A protein surface that mixes exposed backbone, hydrophobic side chains and charges of both signs poses a demanding problem: a binder must cover the nonpolar groups while compensating the polar ones for the water they lose. The site considered here, on the H/ACA RNA-protein complex protein Gar1, is such a surface, built from strands and their neighboring loops. The binder is an antibody Fv, examined as a ranked series of variants.

The target sequence is: MICLGKVSHLNTQNLAIVLAKEKVNKNTKIFDSEMKLVGRVVNIFGPVKQPYLAISANKGFRITRLVGREVYRK

The starting design is: VH: QVQLVQSGAEVKKPGASVKVSCKAFGYTFTSYFMHWVRQAPGQGLEWVGWINALRGNTNYAQKFQGRVTMTRDTSISTAYMELSRLRSDDTAVYYCARPSPRHVGLAIWGQGTMVTVSS VL: DIQMTQSPSSVSASVGDRVTIACRASESIEDDLNWYQQRPGKAPQLLIYAATNLESGVPSRFSGSGSGTDFTLTINSLQPEDFATYYCQQDYTARFTFGGGTKLEIK

Structure prediction before any mutation:
């Protein structure tokens, strides 16, 4: 698991926003600190070297639980 | 370069504990989980568990629950695996391994630590 | 936990042969399957990740295929250095599991 950064907030579409440490592709699976699949990247925006990721949570996962927590990729 | 260096071989008696260390070089230690994998002589690979180096939380294979403890010291970029109540079938080489930067396949391996449990 | 079953447990082959090794998961793991090579007395080396992708520096004679529950490692035109033990391993769940291994021996 590779740490991408902390979720800073939710946007108006209820997506978790992360300032990523590295480039990440759209549709990348996103995991929590316990390797649980929590969602996936649905949008990428901002600077090329430090992009912002918008993450959509899986159904049944409370996306608010991600705020202030680290997220990971495989 | 990226490297994992493990502590030296150990000889233990049944009922004792062993603590194996794995020192990381050449990368940000807290950015990756550390895995432990063992191999008994002439046998296959067996996953023991992982530790999240950043948060310190763990996940262990079911057969090791209650006997294994994984810790880390982020100030010295070192992971530890302790196995208690040793028995002869715990005799194995114990590896630490780190995932690839791009995926979770275990790309970087320590040299292994032989643990021998005999009476 | 997900069981990984490899077959055969061993295979004898000659330099230049094509060999296939099978790995089966007890439930679908999508493409979350890795292959490792282990030479005697050495740590394992990653060959294939996500079922089909070659790790950097791995020769192109190695290829992986499959998804779901059934996976294959293929070695085309065996070389002397390929005589080793091969393991599959799933990373679909938080608890990884390895297959039992396949020993590739010189004929």
């Amino acid at each position: 698991m590779i740490c991408l950064g902390k979720v800073s907030h939710l946007n108006t579409q209820n997506l978790a926003i992360v300032l990523a440490k590295e480039k990440v592709n759209k549709n990348t699976k996103i995991f929590d600190s316990e390797m649980k699949l929590v969602g996936r990247v649905v949008n990428i925006f901002g600077p090329v070297k430090q992009p912002y990721l918008a993450i959509s949570a899986n159904k049944g996962f409370r996306i608010t639980r991600l705020v202030g927590r680290e997220v990971y990729r495989k | 370069q990226v490297q994992l260096v493990q502590s030296g071989a150990e000889v233990k008696k049944p009922g004792a504990s062993v603590k194996v260390s794995c020192k990381a070089f050449g990368y940000t230690f807290t950015s990756y989980f550390m895995h432990w994998v063992r191999q008994a002589p002439g046998q296959g690979l067996e996953w023991v568990g992982w530790i999240n180096a950043l948060r310190g939380n763990t996940n262990y294979a079911q057969k090791f629950q209650g006997r294994v403890t994984m810790t880390r010291d982020t100030s010295i970029s070192t992971a530890y695996m302790e196995l208690s109540r040793l028995r002869s079938d715990d005799t194995a080489v114990y590896y630490c391994a780190r995932p690839s930067p791009r995926h979770v396949g275990l790309a970087i391996w320590g040299q292994g630590t032989m643990v021998t449990v005999s009476s | 936990d997900i069981q990984m079953t490899q077959s055969p447990s061993s295979v004898s082959a000659s330099v230049g042969d094509r060999v296939t090794i099978a790995c089966r998961a007890s439930e679908s793991i999508e493409d979350d399957l890795n292959w490792y090579q282990q030479r005697p007395g050495k740590a394992p080396q990653l060959l294939i990740y996500a079922a089909t992708n070659l790790e950097s520096g791995v020769p192109s004679r190695f290829s992986g295929s499959g998804s779901g529950t059934d996976f294959t490692l293929t070695i085309n035109s065996l070389q002397p250095e390929d005589f080793a033990t091969y393991y599959c391993q799933q990373d679909y769940t938080a608890r990884f599991t390895f297959g039992g291994g396949t020993k590739l021996e010189i004929k």

Residues are numbered sequentially along each chain, not by an antibody convention, and binder residues are marked VH or VL. Every structure and every change in binding comes from computation, not experiment.

In the starting design, the first VH loop lies against Gar1 Met1, Ile2 and Cys3. The second meets Gar1 Ser33 through Met35, Glu70 and Tyr72, and the third reaches Arg73 and Lys74. Acidic VL side chains pair with the target's Lys29 and Lys74.

The first trial combines VH Asn52Met with VL Asp32Asn. The original asparagine hydrogen-bonds to Gar1 Tyr72 and the backbone of Ser33, while the aspartate forms a salt bridge with Gar1 Lys74. Following these replacements, the binder is predicted to hold the target less tightly than the starting design does. No reliable binding geometry emerges. Methionine cannot reproduce the amide's hydrogen bonds and asparagine lacks the aspartate's charge, so either change could be responsible.

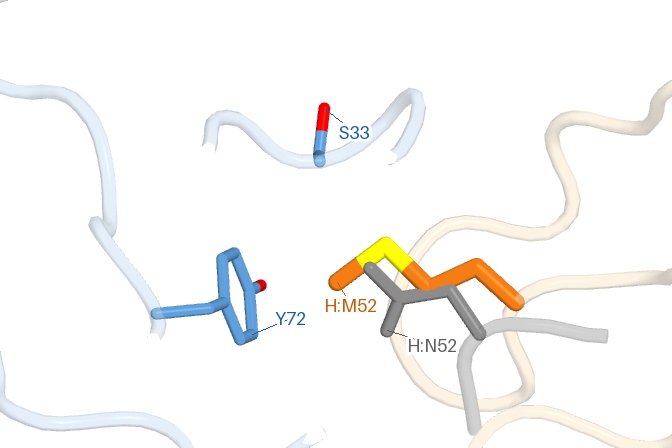
VH Asn52Met, with the old side chain in gray, the new one in orange, and Gar1 Ser33 and Tyr72 in blue. These views use one predicted model apiece and draw its polar contacts as dashes; the description keeps to bonds found in a majority of the models.

The second trial returns to the starting design and makes VL Glu30Tyr, replacing a salt-bridge partner of Gar1 Lys29. With this replacement, predicted binding weakens. The complex is too uncertain for new contacts to be assigned, but a bulky aromatic ring may be hard to accommodate at this charged spot.

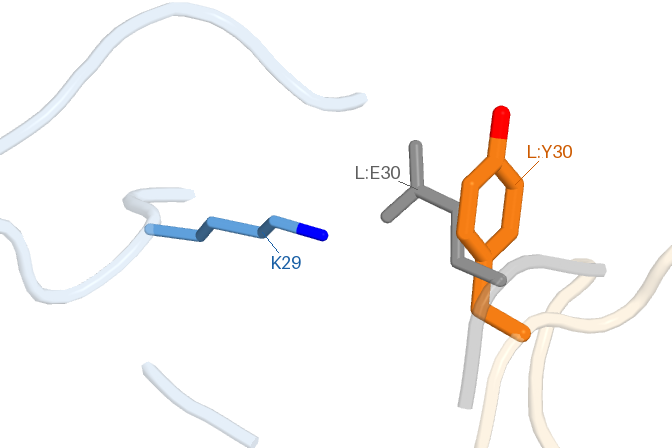
VL Glu30Tyr beside Gar1 Lys29.

The third trial, VH Phe33Ile, alters a ring that rests against Gar1 Met1, Met35 and Tyr72. Our model suggests that the replacement hinders recognition of the target. It offers no dependable placement of the binder. Isoleucine is also hydrophobic, but its shorter, branched side chain probably cannot supply the broad face that methionine and tyrosine pack against well.

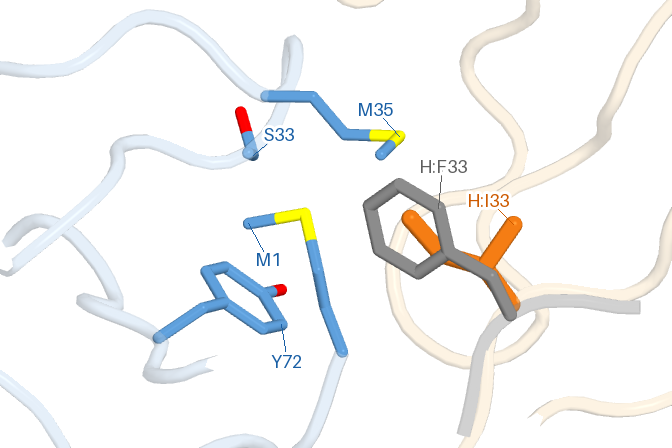
VH Phe33Ile among Gar1 Met1, Ser33, Met35 and Tyr72.

The fourth trial makes VL Thr93Val, at a residue that only grazes Gar1 Met35. Following this replacement, the binder is expected to bind about as tightly as the starting design, which remains the best design so far. Valine makes the same glancing contact. The two side chains have nearly the same shape, and the threonine hydroxyl appears to contribute little.

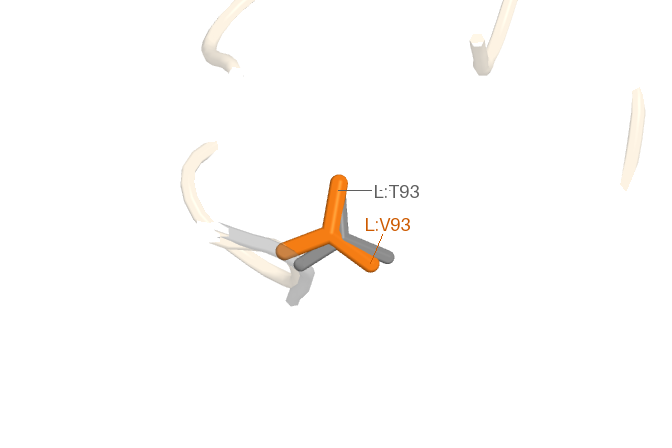
VL Thr93Val, with no Gar1 residue near enough to be drawn.

The fifth trial, VH Asn57Lys, replaces an amide that hydrogen-bonds to the backbone of Gar1 Ser33. With lysine here, computed binding weakens, and the variant is set aside. No trustworthy structure shows where the lysine goes. In this sequence context, the longer and more flexible side chain may fail to make up for the asparagine's bond.

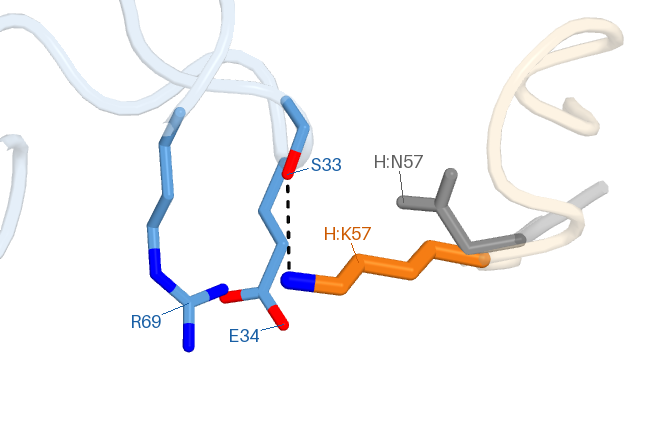
VH Asn57Lys with Gar1 Ser33, Glu34 and Arg69.

The sixth trial, VL Glu30Asp, shortens the acid that pairs with Gar1 Lys29. Our model suggests that this has little effect on recognition, so the starting design stays. The aspartate makes no persistent contact with the target. This salt bridge therefore seems dispensable, and the earlier cost of tyrosine more likely reflects its bulk or the removal of negative charge from the region.

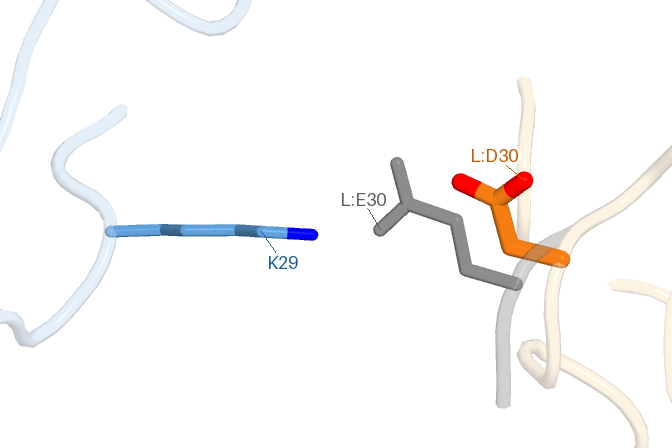
VL Glu30Asp shown with Gar1 Lys29.

The seventh trial makes VH Asn57Lys/His103Gly. The asparagine bonds to the backbone of Gar1 Ser33, as before, and the histidine lightly brushes Gar1 Arg73 and Lys74. Following the double replacement, the binder is predicted to bind more tightly, and it becomes the best design so far.

VH Lys57 hydrogen-bonds to Gar1 Ser33 and lies against both Ser33 and Glu34, while VH Gly103 has only marginal contacts. Gar1 Met35 gains packing from VL Ala94 and loses it from VH Phe33, and VH Arg55 comes near the like-charged Gar1 Lys6. Since lysine alone is unfavorable, the glycine makes the difference in its presence, perhaps by letting the third VH loop relax and the binder settle differently. Whether glycine would help by itself is untested.

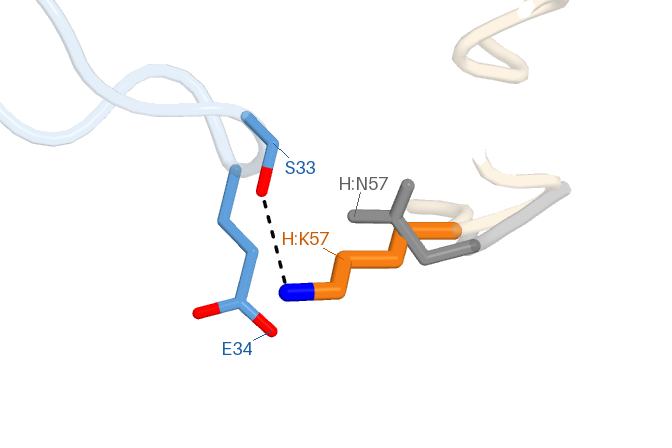
VH Asn57Lys beside Gar1 Ser33 and Glu34.

The eighth trial makes VH Phe33Ile in this new background, where the phenylalanine contacts Gar1 Met1 and Tyr72 and shares a backbone hydrogen bond with Met1. With isoleucine, modelled binding weakens greatly. Again the binder cannot be placed with confidence. A loss in both backgrounds supports the inference that this position needs the ring's size and shape as well as its hydrophobicity.

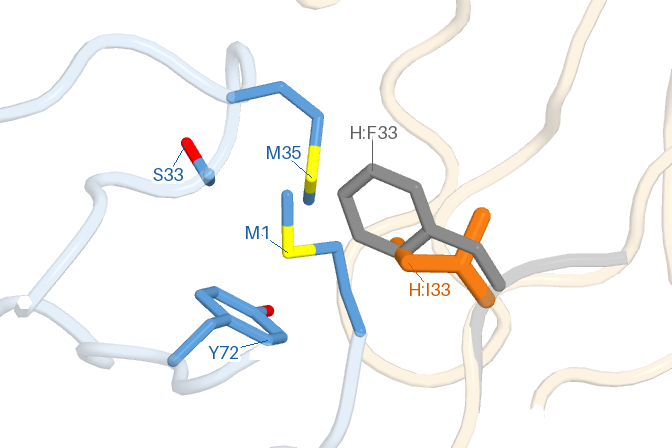
VH Phe33Ile shown with Gar1 Met1, Ser33, Met35 and Tyr72.

The ninth trial, VH Val104Ser, changes a residue that leans on Gar1 Lys74. Our model suggests that the replacement greatly enhances recognition, and it is carried forward. Serine leans on the same lysine, so the contacts do not explain the gain. One possibility is that a small polar side chain suits the charged, hydrated surroundings better than a branched hydrocarbon does.

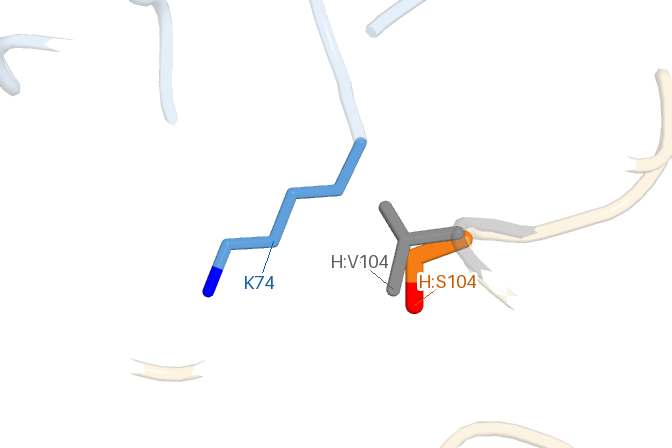
VH Val104Ser next to Gar1 Lys74.

The tenth trial makes VH Arg55Val. The arginine forms a salt bridge with Gar1 Glu70 but also sits near Gar1 Lys6. Following this replacement, the binder is expected to bind more tightly, and valine joins the best design so far. It does no more than graze Gar1 Ser33. Relief of repulsion may outweigh the lost attraction, since an exposed salt bridge competes with water and often yields little net energy.

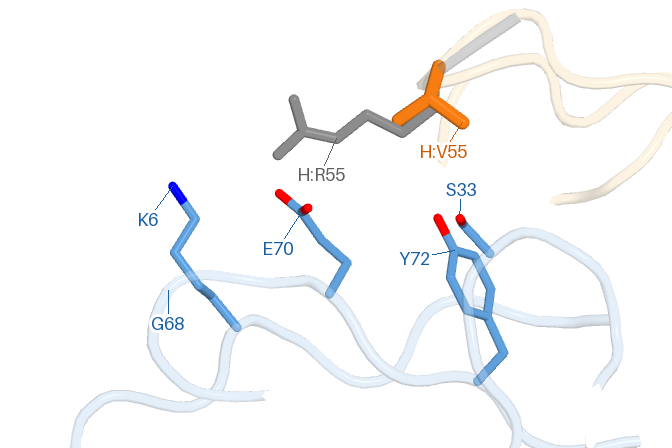
VH Arg55Val with Gar1 Lys6, Ser33, Gly68, Glu70 and Tyr72.

The eleventh trial, VH Ser31Asn, concerns a residue whose backbone hydrogen-bonds to that of Gar1 Cys3. With asparagine, predicted binding holds roughly steady, and serine is retained. The backbone bond persists, the new amide bonds to Gar1 Lys21, and VH Trp50 picks up contact with Gar1 Met35. The added hydrogen bond may merely repay the cost of displacing water and restraining the lysine.

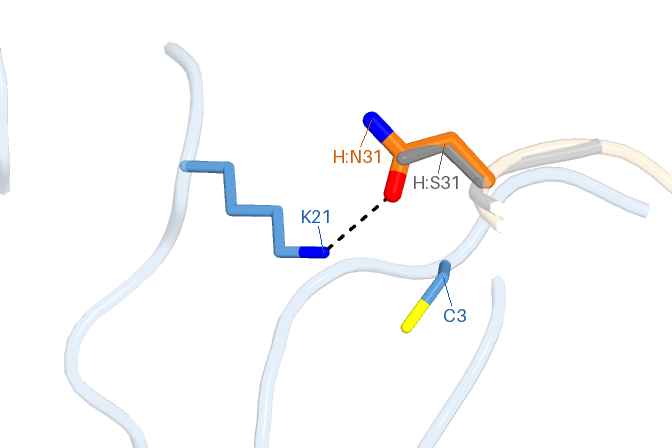
VH Ser31Asn with Gar1 Cys3 and Lys21.

The twelfth trial makes VH Ser31Leu/Ser100Met. The first serine provides the backbone bond to Gar1 Cys3, and the second just reaches Gar1 Ile2. Our model suggests that the pair severely hinders recognition. Leucine keeps the bond and rests on Gar1 Lys21, but methionine finds no stable partner.

Although VH Phe33 and Trp50 gain contact with Gar1 Met35, VH Phe33 loses its backbone bond to Gar1 Met1. VL Asp32 also stops packing against Gar1 Lys74, and VH Arg102 approaches the positive Gar1 Arg73. Added bulk seems to shift the interface, though neither replacement can be singled out.

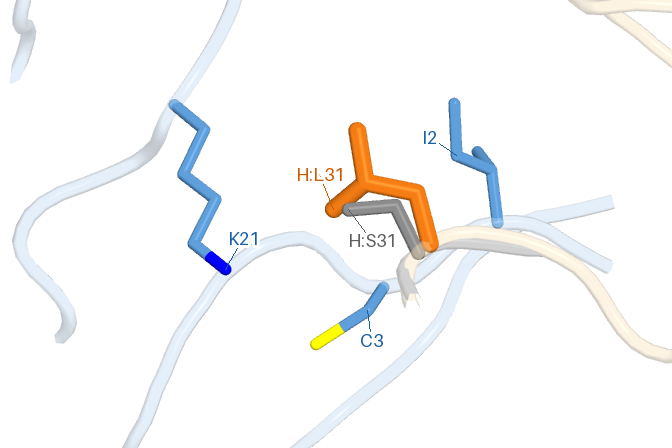
VH Ser31Leu with Gar1 Ile2, Cys3 and Lys21.

The thirteenth trial makes VH Asn52Tyr/Lys57Arg. The asparagine bonds to the Gar1 Ser33 backbone and to Tyr72, against which it also packs. The lysine bonds to Gar1 Ser33 and lies along Glu34. With these replacements, computed binding weakens sharply, and no well-defined complex results. Tyrosine is plausibly too large for the asparagine's niche, but the arginine may share the blame.

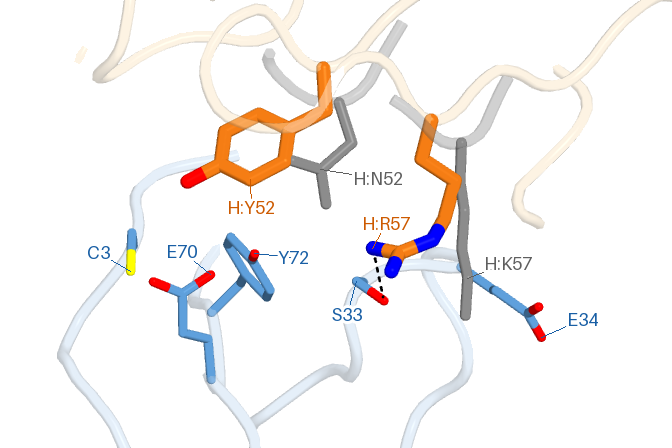
VH Asn52Tyr/Lys57Arg with Gar1 Cys3, Ser33, Glu34, Glu70 and Tyr72.

The fourteenth trial, VH Ser31Glu/Asn52Asp, puts acids in place of the serine that meets Gar1 Cys3 and the asparagine that links Gar1 Ser33 and Tyr72. Following these replacements, the binder is predicted to bind far less tightly. Glutamate preserves the backbone bond and adds a salt bridge to Gar1 Lys21. Aspartate keeps its contacts with Gar1 Tyr72 but loses the Ser33 bond, and VH Lys57 comes near the like-charged Gar1 Arg69. A carboxylate cannot donate a hydrogen bond as an amide can, which may explain the loss, although the two replacements are not tested separately.

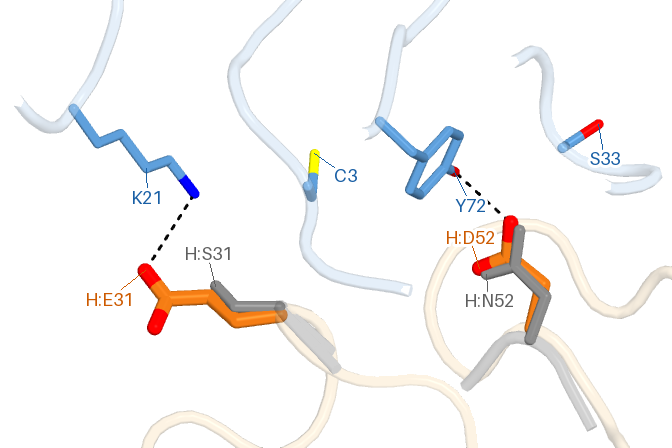
VH Ser31Glu/Asn52Asp with Gar1 Cys3, Lys21, Ser33 and Tyr72.

The fifteenth trial, VH Tyr32Pro, replaces a ring that covers Gar1 Ile2. Our model suggests that proline hinders recognition. It contacts Gar1 Tyr72 instead, and the backbone bond to Gar1 Cys3 passes from VH Ser31 to VH Thr30. VH Ser31 now bonds to the Gar1 Met1 backbone, while VH Phe33 loses its own bond there and touches Gar1 Met35. The bond from VH Pro101 to Gar1 Arg73 also disappears. Proline, which is rigid and has no backbone NH, probably pushes the loop out of register with the target strand.

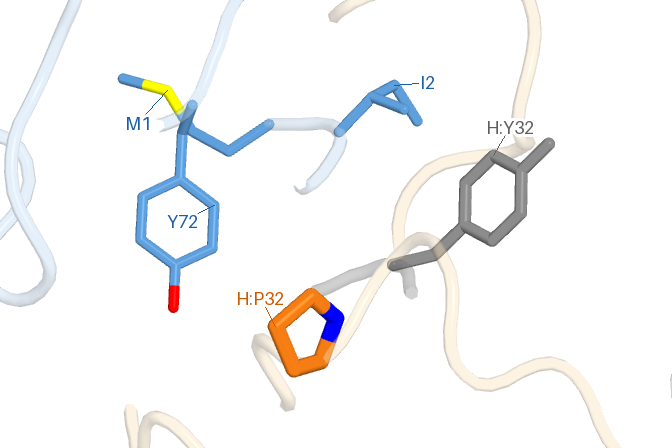
VH Tyr32Pro with Gar1 Met1, Ile2 and Tyr72.

The best design overall is that of the tenth trial. It carries VH Arg55Val/Asn57Lys/His103Gly/Val104Ser with an unchanged VL, has a confidently modelled interface, and is predicted to bind far better than the starting design.

Its sequence is: VH: QVQLVQSGAEVKKPGASVKVSCKAFGYTFTSYFMHWVRQAPGQGLEWVGWINALVGKTNYAQKFQGRVTMTRDTSISTAYMELSRLRSDDTAVYYCARPSPRGSGLAIWGQGTMVTVSS VL: DIQMTQSPSSVSASVGDRVTIACRASESIEDDLNWYQQRPGKAPQLLIYAATNLESGVPSRFSGSGSGTDFTLTINSLQPEDFATYYCQQDYTARFTFGGGTKLEIK

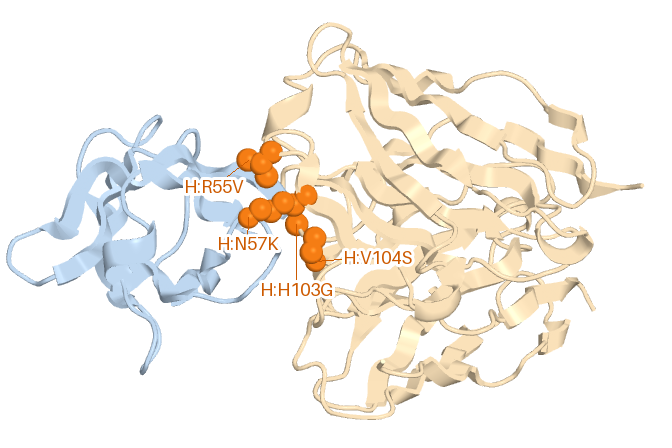
The final complex, with Gar1 in pale blue, the binder in pale orange, and side chains that differ from the start as orange spheres.

The predictions favor a binder that pairs its backbone with the first strand of Gar1, through VH Ser31 and Phe33, and covers Gar1 Ile2 with VH Tyr32. They favor an aromatic ring at VH position 33 against Gar1 Met1 and Tyr72. They also point to a small amide at VH position 52 between Gar1 Ser33 and Tyr72, although that position is only varied alongside others. Around this core, VH Trp50 and Leu54 rest on Gar1 Glu34 and Glu70, VL Ala94 and Phe96 cover Gar1 Met35, and VL carboxylates face Gar1 Lys29 and Lys74. Either acid serves at VL position 30.

Elsewhere the preference is for neutral valine over arginine at VH position 55, small polar serine at VH position 104, and lysine at VH position 57 when glycine occupies VH position 103. The predictions argue against proline at VH position 32, tyrosine at VL position 30, and bulky hydrophobic residues at VH positions 31 and 100 together. On this surface, they favor preserving the hydrogen bonds to the target's backbone over simply adding side-chain contacts.